The target was a DUF1064 domain-containing protein from Candidatus Scalindua sp.

Target sequence: MSGARWTSKQLEAFEGKRPKVKAQWATIGGKKHYFRSQWEVDFAYYLEMLKQYKQIQEWEYEPKTFWFEQIKRGVRSYLPDFRVTEKDQSIIYYEVKGYMDARSKTKLKRMKKYYPDVKLQLVQASQIKEIRNKFSFLFK

Starting nanobody (both chains numbered sequentially): QVQLVESGGGLVQAGGSLRLSCAASGSIGRIFAMGWYRQAPGKQRELVAAILGDVLTRYADSVKGRFTLSRDNAKNTVYLQMNSLKPEDTAVYYCNVNSDGNYWGQGTQVTVSS

Predicted complex (target, then binder):
Amino acid sequence: MSGARWTSKQLEAFEGKRPKVKAQWATIGGKKHYFRSQWEVDFAYYLEMLKQYKQIQEWEYEPKTFWFEQIKRGVRSYLPDFRVTEKDQSIIYYEVKGYMDARSKTKLKRMKKYYPDVKLQLVQASQIKEIRNKFSFLFK
Amino acid sequence: QVQLVESGGGLVQAGGSLRLSCAASGSIGRIFAMGWYRQAPGKQRELVAAILGDVLTRYADSVKGRFTLSRDNAKNTVYLQMNSLKPEDTAVYYCNVNSDGNYWGQGTQVTVSS
């Protein structure tokens, strides 16, 4: 961004095209985490609601780094944003993204290639925004 | 790939009832929310009813007490029971599923005659 001052409307339009990058501390479900975006905070509130209503057993933030040992350069590892333990003990990982970029596409492709048995699902900012609009009381 | 198939629309007299269904097919991932929107000619698409995580349900004020949203977890299917229908409920009704993407059905017409 240049040094020029932006109007509120220009900032809103610009921010709609960028991920929310406001990293912040938040305590959700009695656990304090340094979340790397507002979208991650919002998704954590959603997961905590699922836990409280016993739709999932547990959720964890930044739980495990997956290494791509065969890769020498570029994207050599991947840390999903969340891991969820379902009621039946099955595991799914989530990646929360404001928008999809080349590095994110590469991470997902390599997870499919090198960890095909790991369930990984993308959650886009537009999906979280829709949920927030419909269920605003859930999000702070 | 994911497809949403709506059914149950049609023509009904005011005061009548219809039951809409929406079945999701294909590999869809974990469903975060499901629901129904509607759009009348010349108007913006509006939320009718939605369910979040199979626990929290929201209805538009204009349909509360008349419409009931329900879900069949085993079939990835959501239903909208529409009772006491009014001419103002006339619209194309769209199913929406929020999962590994944000999916929309093709729509089903509901027409309520006076």

All structures and all differences in binding described here were computed, not measured.

Round 1 introduced R30Q into CDR1 of the starting nanobody, and the predicted result was a large setback. R30 had formed a salt bridge with target E86 and a backbone hydrogen bond to target Q121, whereas the variant could not be placed reliably on the target. Glutamine is polar but shorter and uncharged, so loss of the ion pair was a plausible cause. The starting design remained the current lead.

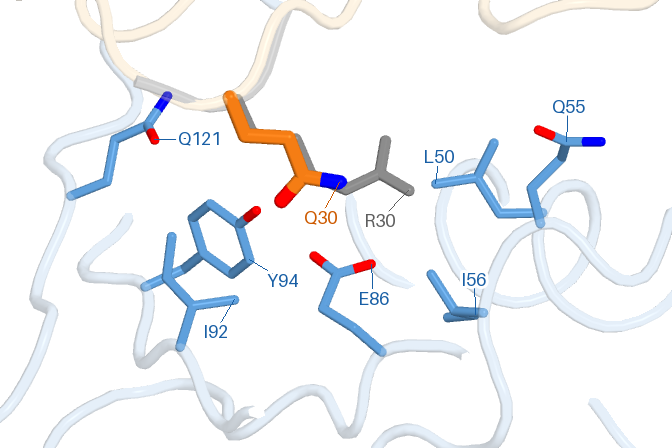
R30Q laid onto the earlier pose near target E86, Y94 and Q121, with the old side chain gray, the new one orange and target residues blue. Only one of the repeated predictions is pictured each time, with dashes for its possible hydrogen bonds; a bond that most other predictions lack is treated as absent in the text.

In round 2, the predicted affinity conferred by L52A, in CDR2, trailed far behind that of the current lead. L52 had rested against target Y46, M49, I131 and F135, a hydrophobic patch that brings together distant parts of the target sequence. The alanine variant had no dependable binding mode, probably because a methyl group could not fill the space that leucine had occupied.

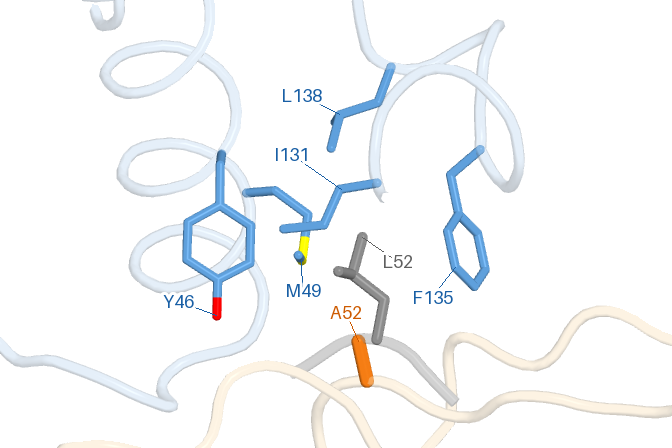
L52A laid onto the earlier pose beside target Y46, M49, I131 and F135.

Round 3 evaluated R30T, and the computed verdict was a large loss. No clear placement was found for the variant. Threonine, short and branched, has neither the reach nor the charge to pair with target E86. Together with the glutamine result, this suggested that polarity alone was insufficient at binder position 30.

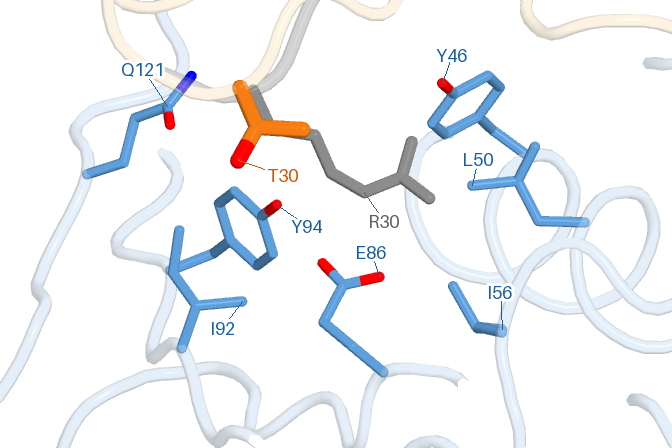
R30T laid onto the earlier pose near target Y46, E86 and Y94.

When L52P, S99V and G101S were introduced together in round 4, predicted binding was greatly weakened. Binder L52 had occupied the hydrophobic patch, while in CDR3 the backbone of S99 had hydrogen-bonded to target Q121 and Q127, and G101 had only grazed Q127. The variant's position on the target was uncertain. Proline could have both reduced the hydrophobic contact and distorted CDR2, but its effect could not be separated from those of the other changes.

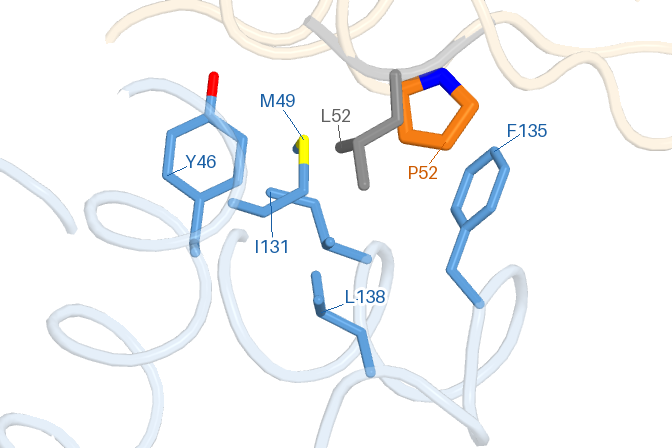
L52P laid onto the earlier pose among target Y46, M49, I131 and F135.

Round 5, with N96Y in CDR3, amounted to a large predicted setback. N96 had made only marginal contact with target K134, yet the variant yielded no trustworthy complex. So faint a contact did not explain the result, although a bulky aromatic ring may have crowded this part of the interface.

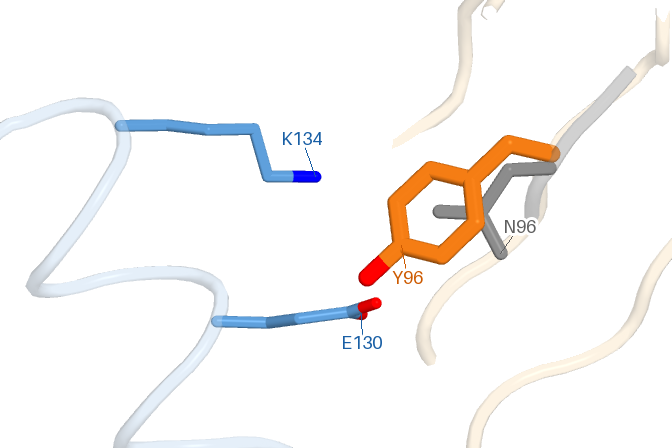
N96Y laid onto the earlier pose next to target E130 and K134.

In round 6, the affinity predicted for R58N, in CDR2, exceeded that of the current lead. Like the arginine, N58 hydrogen-bonded to the backbone of target K134 and lay against target F135, but it also contacted target F137. Elsewhere, binder Y37 gained hydrogen bonds to target E130 and N133, and binder A50 met target K134, while binder L52 and N98 lost contact with target I131. A compact, neutral amide may have let the nanobody settle more comfortably beside the target's lysine and aromatic rings. This variant became the current lead.

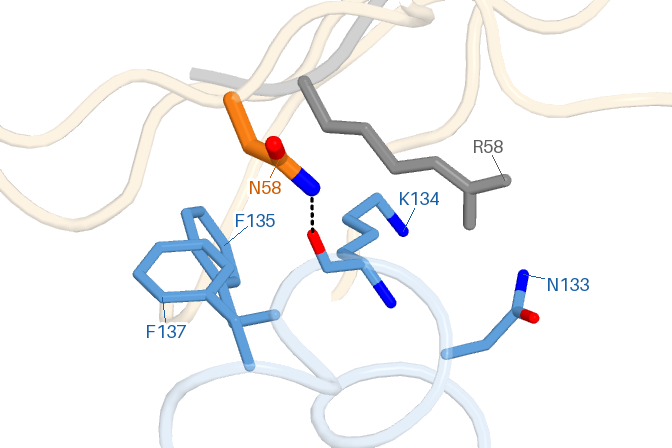
R58N with target N133, K134, F135 and F137.

Round 7 examined G101N in CDR3, and the predicted verdict was neutral. Glycine had scarcely reached target Q127, whereas asparagine formed a hydrogen bond to target Q124. A polar contact at the edge of an interface often gains little over the bonds to water that it replaces, which may have been the case here. The change was not retained.

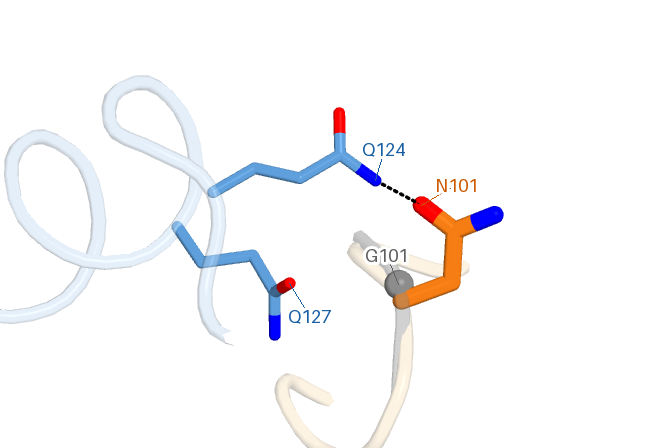
G101N with target Q124 and Q127.

When N96D was introduced into the current lead in round 8, modelled binding was weakened. In this background binder N96 had leaned against target K134 and hydrogen-bonded to it, and aspartate turned that interaction into a salt bridge. However, binder R30 lost its close packing with target E86, binder F32 its backbone hydrogen bond to target Y46, and binder Y37 its hydrogen bond to target N133. The new ion pair apparently did not offset these losses or the cost of stripping water from a carboxylate, and N96 was kept.

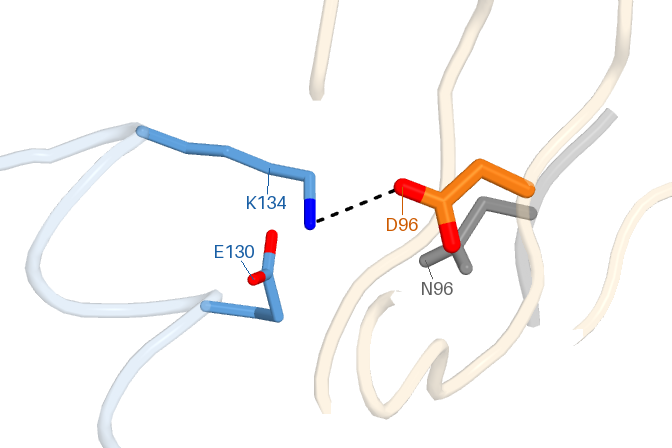
N96D with target E130 and K134.

The result of round 9, D100G in CDR3, was a large computed setback. D100 had lain against target Q121, whereas the glycine backbone hydrogen-bonded to the backbone of target Q124 and to target Q127. Binder N98 regained contact with target I131, but binder S99 lost its backbone hydrogen bonds to target Q121 and Q127. Glycine's flexibility may have let the loop adopt a less favorable arrangement despite the new bonds. The R58N design remained the current lead.

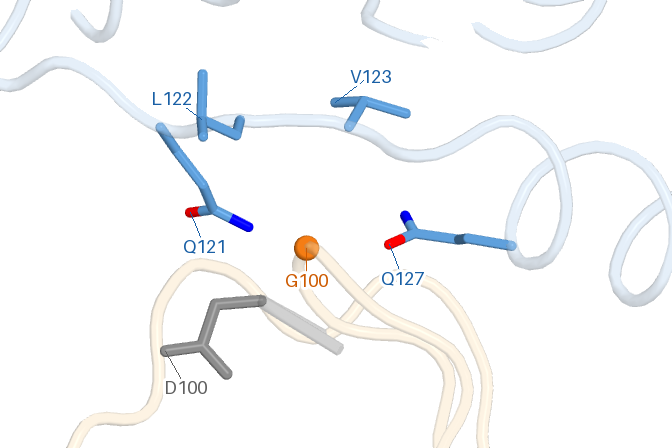
D100G with target Q121, V123 and Q127.

In round 10, the expected affinity conferred by I31L, G53D and D100S together surpassed that of the current lead. In CDR1, I31 had only brushed target Y46, whereas L31 nestled against target F43, Y46 and V123 and made a backbone hydrogen bond to Y46. In CDR2, G53 had hardly reached target Q55, whereas D53 contacted target Y46 and hydrogen-bonded to it. In CDR3, S100 gave up the aspartate's contact with target Q121 and merely skimmed target Q127.

The neighboring binder residues also shifted. R30 gained contact with target L50, L52 with target I131, and V55 with target M49. R30 kept its salt bridge to target E86 but lost close packing there and its backbone bond to target Q121, while F32 lost contact with target F43. Fuller engagement of the helix bearing target Y46 was a plausible source of the gain, although no single change could be credited. All three were carried forward with R58N as the current lead.

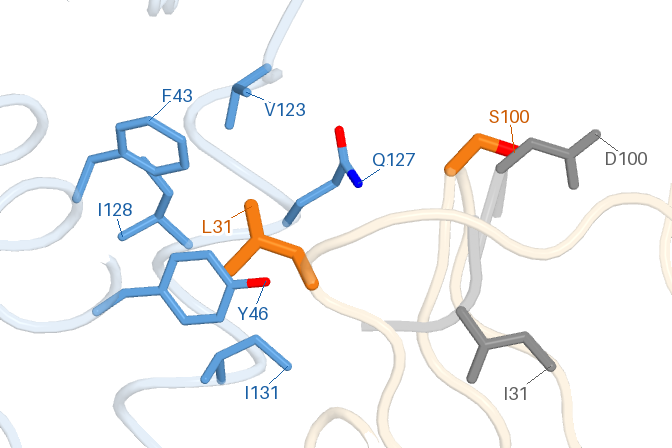
I31L and D100S, with the old binder laid onto the new pose, near target F43, Y46, V123 and Q127.

Round 11 combined R30K, L31A and I51V, and the predicted verdict was a large loss. Binder R30 had lain along target Y46 and L50 while pairing with E86, binder L31 had covered target F43, Y46 and V123, and binder I51, in CDR2, had made only slight contact with target F135. The variant could not be positioned with confidence. Lysine preserved the charge but lacked arginine's flat guanidinium group, and alanine removed most of a hydrophobic side chain. Either could have contributed, so the round did not establish whether lysine alone was tolerated.

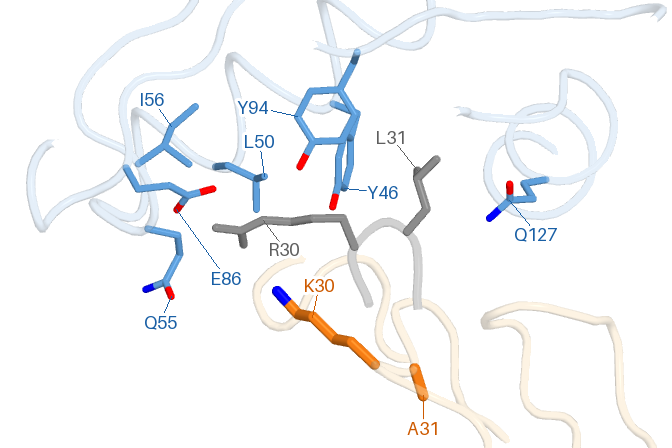
R30K and L31A laid onto the earlier pose near target Y46, L50 and E86.

When L52I, L56N and N96V were introduced in round 12, computed binding was much weakened. Binder L52 had filled the hydrophobic patch, binder L56 in CDR2 had contacted target M49, Y53, F135, F137 and L138, and binder N96 had hydrogen-bonded to target K134. No reliable complex emerged. The changes altered the branching of one leucine, put a polar amide in place of the other and removed a hydrogen-bonding group, and any of these might have been costly.

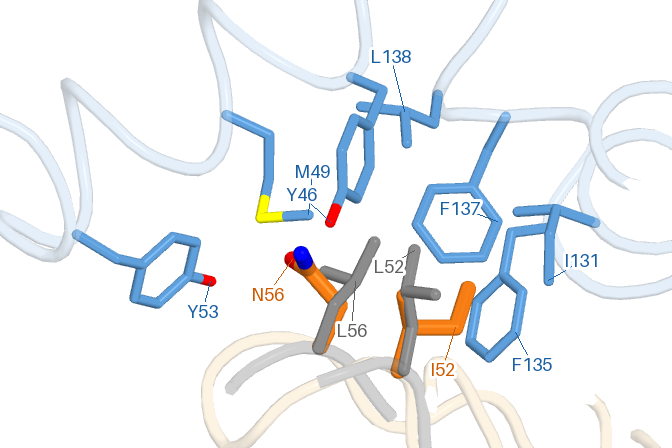
L52I and L56N laid onto the earlier pose among target M49, Y53, F135, F137 and L138.

Round 13, comprising R30W, N96E and N102Y, produced a large predicted setback. Binder R30 and N96 had engaged target E86 and K134, respectively, while N102 in CDR3 had only skirted target E130 and K134. The variant's binding mode was unresolved. Tryptophan could not supply the salt bridge, glutamate brought extra length and charge to position 96, and tyrosine added bulk nearby, but their individual effects were unknown.

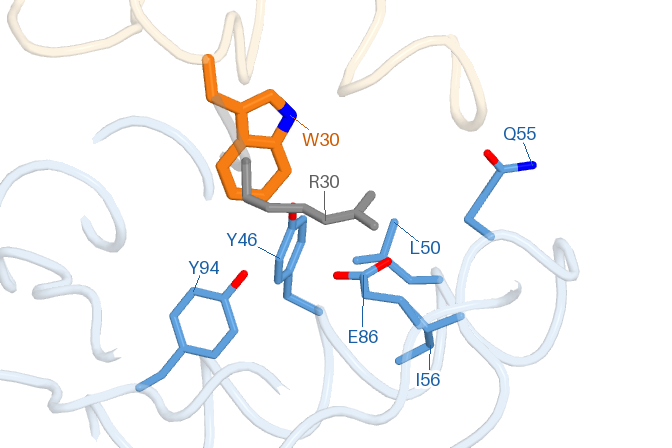
R30W laid onto the earlier pose near target Y46, L50 and E86.

In round 14, the modelled affinity conferred by R30Y, V55S and N98H fell far short of that of the current lead. Besides the R30 salt bridge, the affected contacts were those of CDR2 residue V55 with target M49, Y53 and Q55, and of CDR3 residue N98 with target E130. The variant had no well-defined placement. Loss of the positive charge, a polar serine on a largely nonpolar surface and the larger histidine were all possible causes.

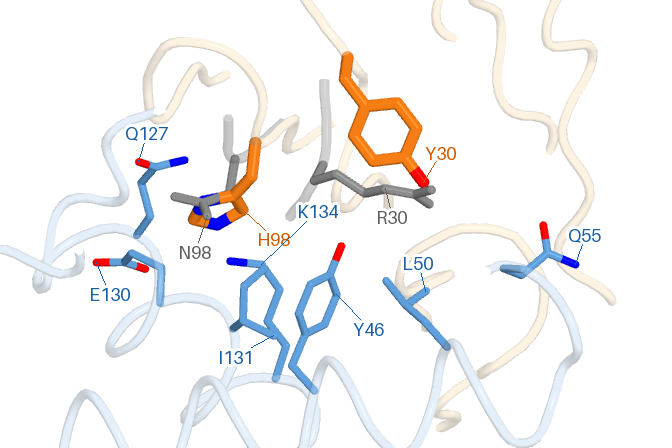
R30Y and N98H laid onto the earlier pose near target Y46, L50, E130 and I131.

Round 15 assessed R30V, L56P and N58D, and the computed verdict was a large loss. Binder R30 had paired with target E86, while binder L56 and N58 had shared target F135 and F137. The variant could not be placed with any certainty. Valine removed the charge and proline may have strained CDR2. Aspartate, unlike asparagine or arginine, also has no side-chain donor to offer the backbone carbonyl of target K134. None of these effects was isolated.

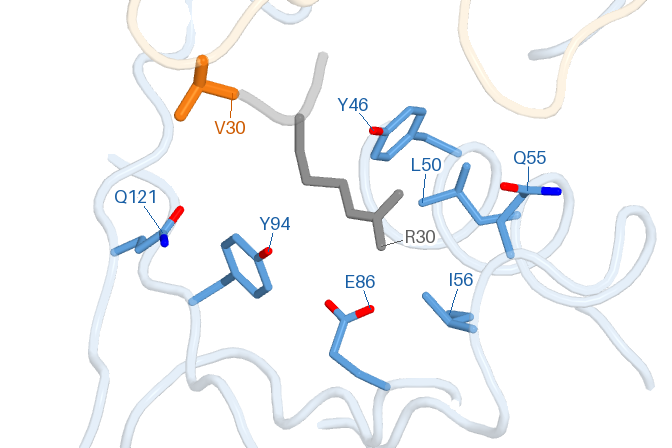
R30V laid onto the earlier pose near target Y46, L50 and E86.

When R30S, L31I and L52I were introduced in round 16, predicted binding was sharply weakened. All three original binder residues had converged on target Y46, and no credible arrangement was found without them. Serine could not form the salt bridge to target E86, and isoleucine, which branches closer to the backbone, may have fitted less well than either leucine. Because R30 was replaced at the same time, this reversion did not measure the contribution of L31.

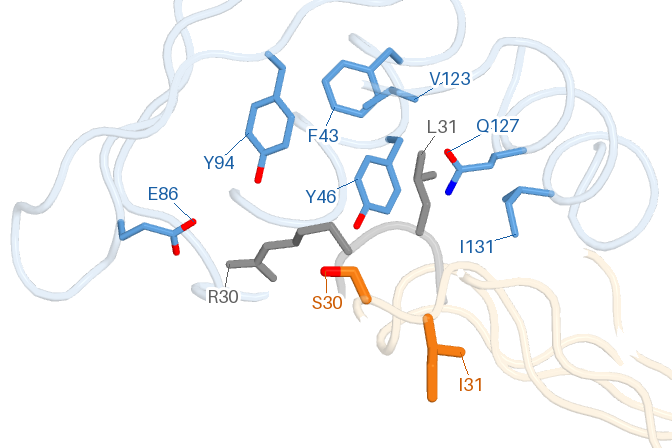
R30S and L31I laid onto the earlier pose near target F43, Y46, E86 and V123.

Round 17 introduced S99Y into CDR3, and the predicted outcome was a large setback. Both serine and tyrosine made a backbone hydrogen bond to target Q127, so the contacts did not account for the difference. The larger ring may have been poorly accommodated in the loop, and S99 was kept.

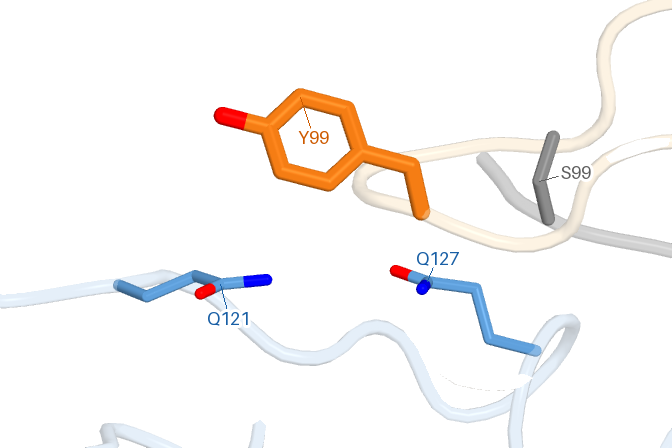
S99Y with target Q121 and Q127.

The best design overall was that of round 10, carrying I31L, G53D, R58N and D100S. It was predicted to bind far better than the starting nanobody, and its interface was modelled with confidence.

Final sequence: QVQLVESGGGLVQAGGSLRLSCAASGSIGRLFAMGWYRQAPGKQRELVAAILDDVLTNYADSVKGRFTLSRDNAKNTVYLQMNSLKPEDTAVYYCNVNSSGNYWGQGTQVTVSS

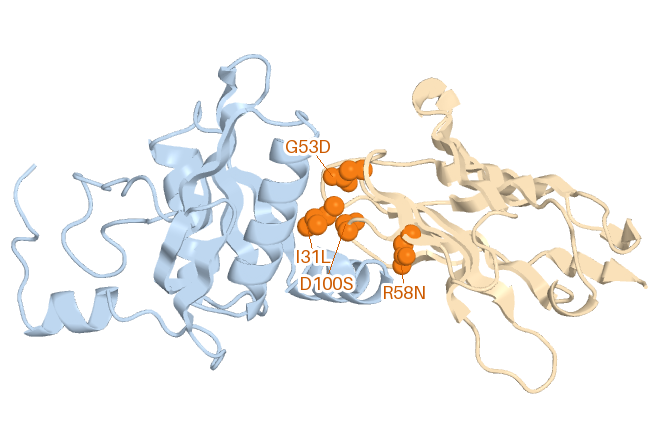
The whole final complex, with the target pale blue, the binder pale orange and side chains that differ from the start shown as orange spheres.

Taken together, the predictions favored a binder that covered the target's largely helical hydrophobic surface with aliphatic side chains. Leucine at binder position 52, facing target Y46, M49, I131 and F135, had the most direct support. Binder L31 against target F43, Y46 and V123, and binder V55 and L56 around target M49 and Y53, extended that coverage, with binder D53 hydrogen-bonding to Y46. These positions, however, were varied only in combination.

Around this core, the predictions favored arginine at binder position 30 to pair with target E86, and neutral asparagines at binder positions 58 and 96 to hydrogen-bond with target K134. Binder Y37 and A50, never varied, also rested on target K134 and F135, respectively. Near target Q127, the preferred design had small serines at binder positions 99 and 100. The predictions argued against replacing R30, shrinking L52, placing tyrosine at 96 or 99, an acid at 96, or glycine at 100. An added hydrogen bond or salt bridge did not in itself improve predicted binding, particularly when established contacts were lost alongside it.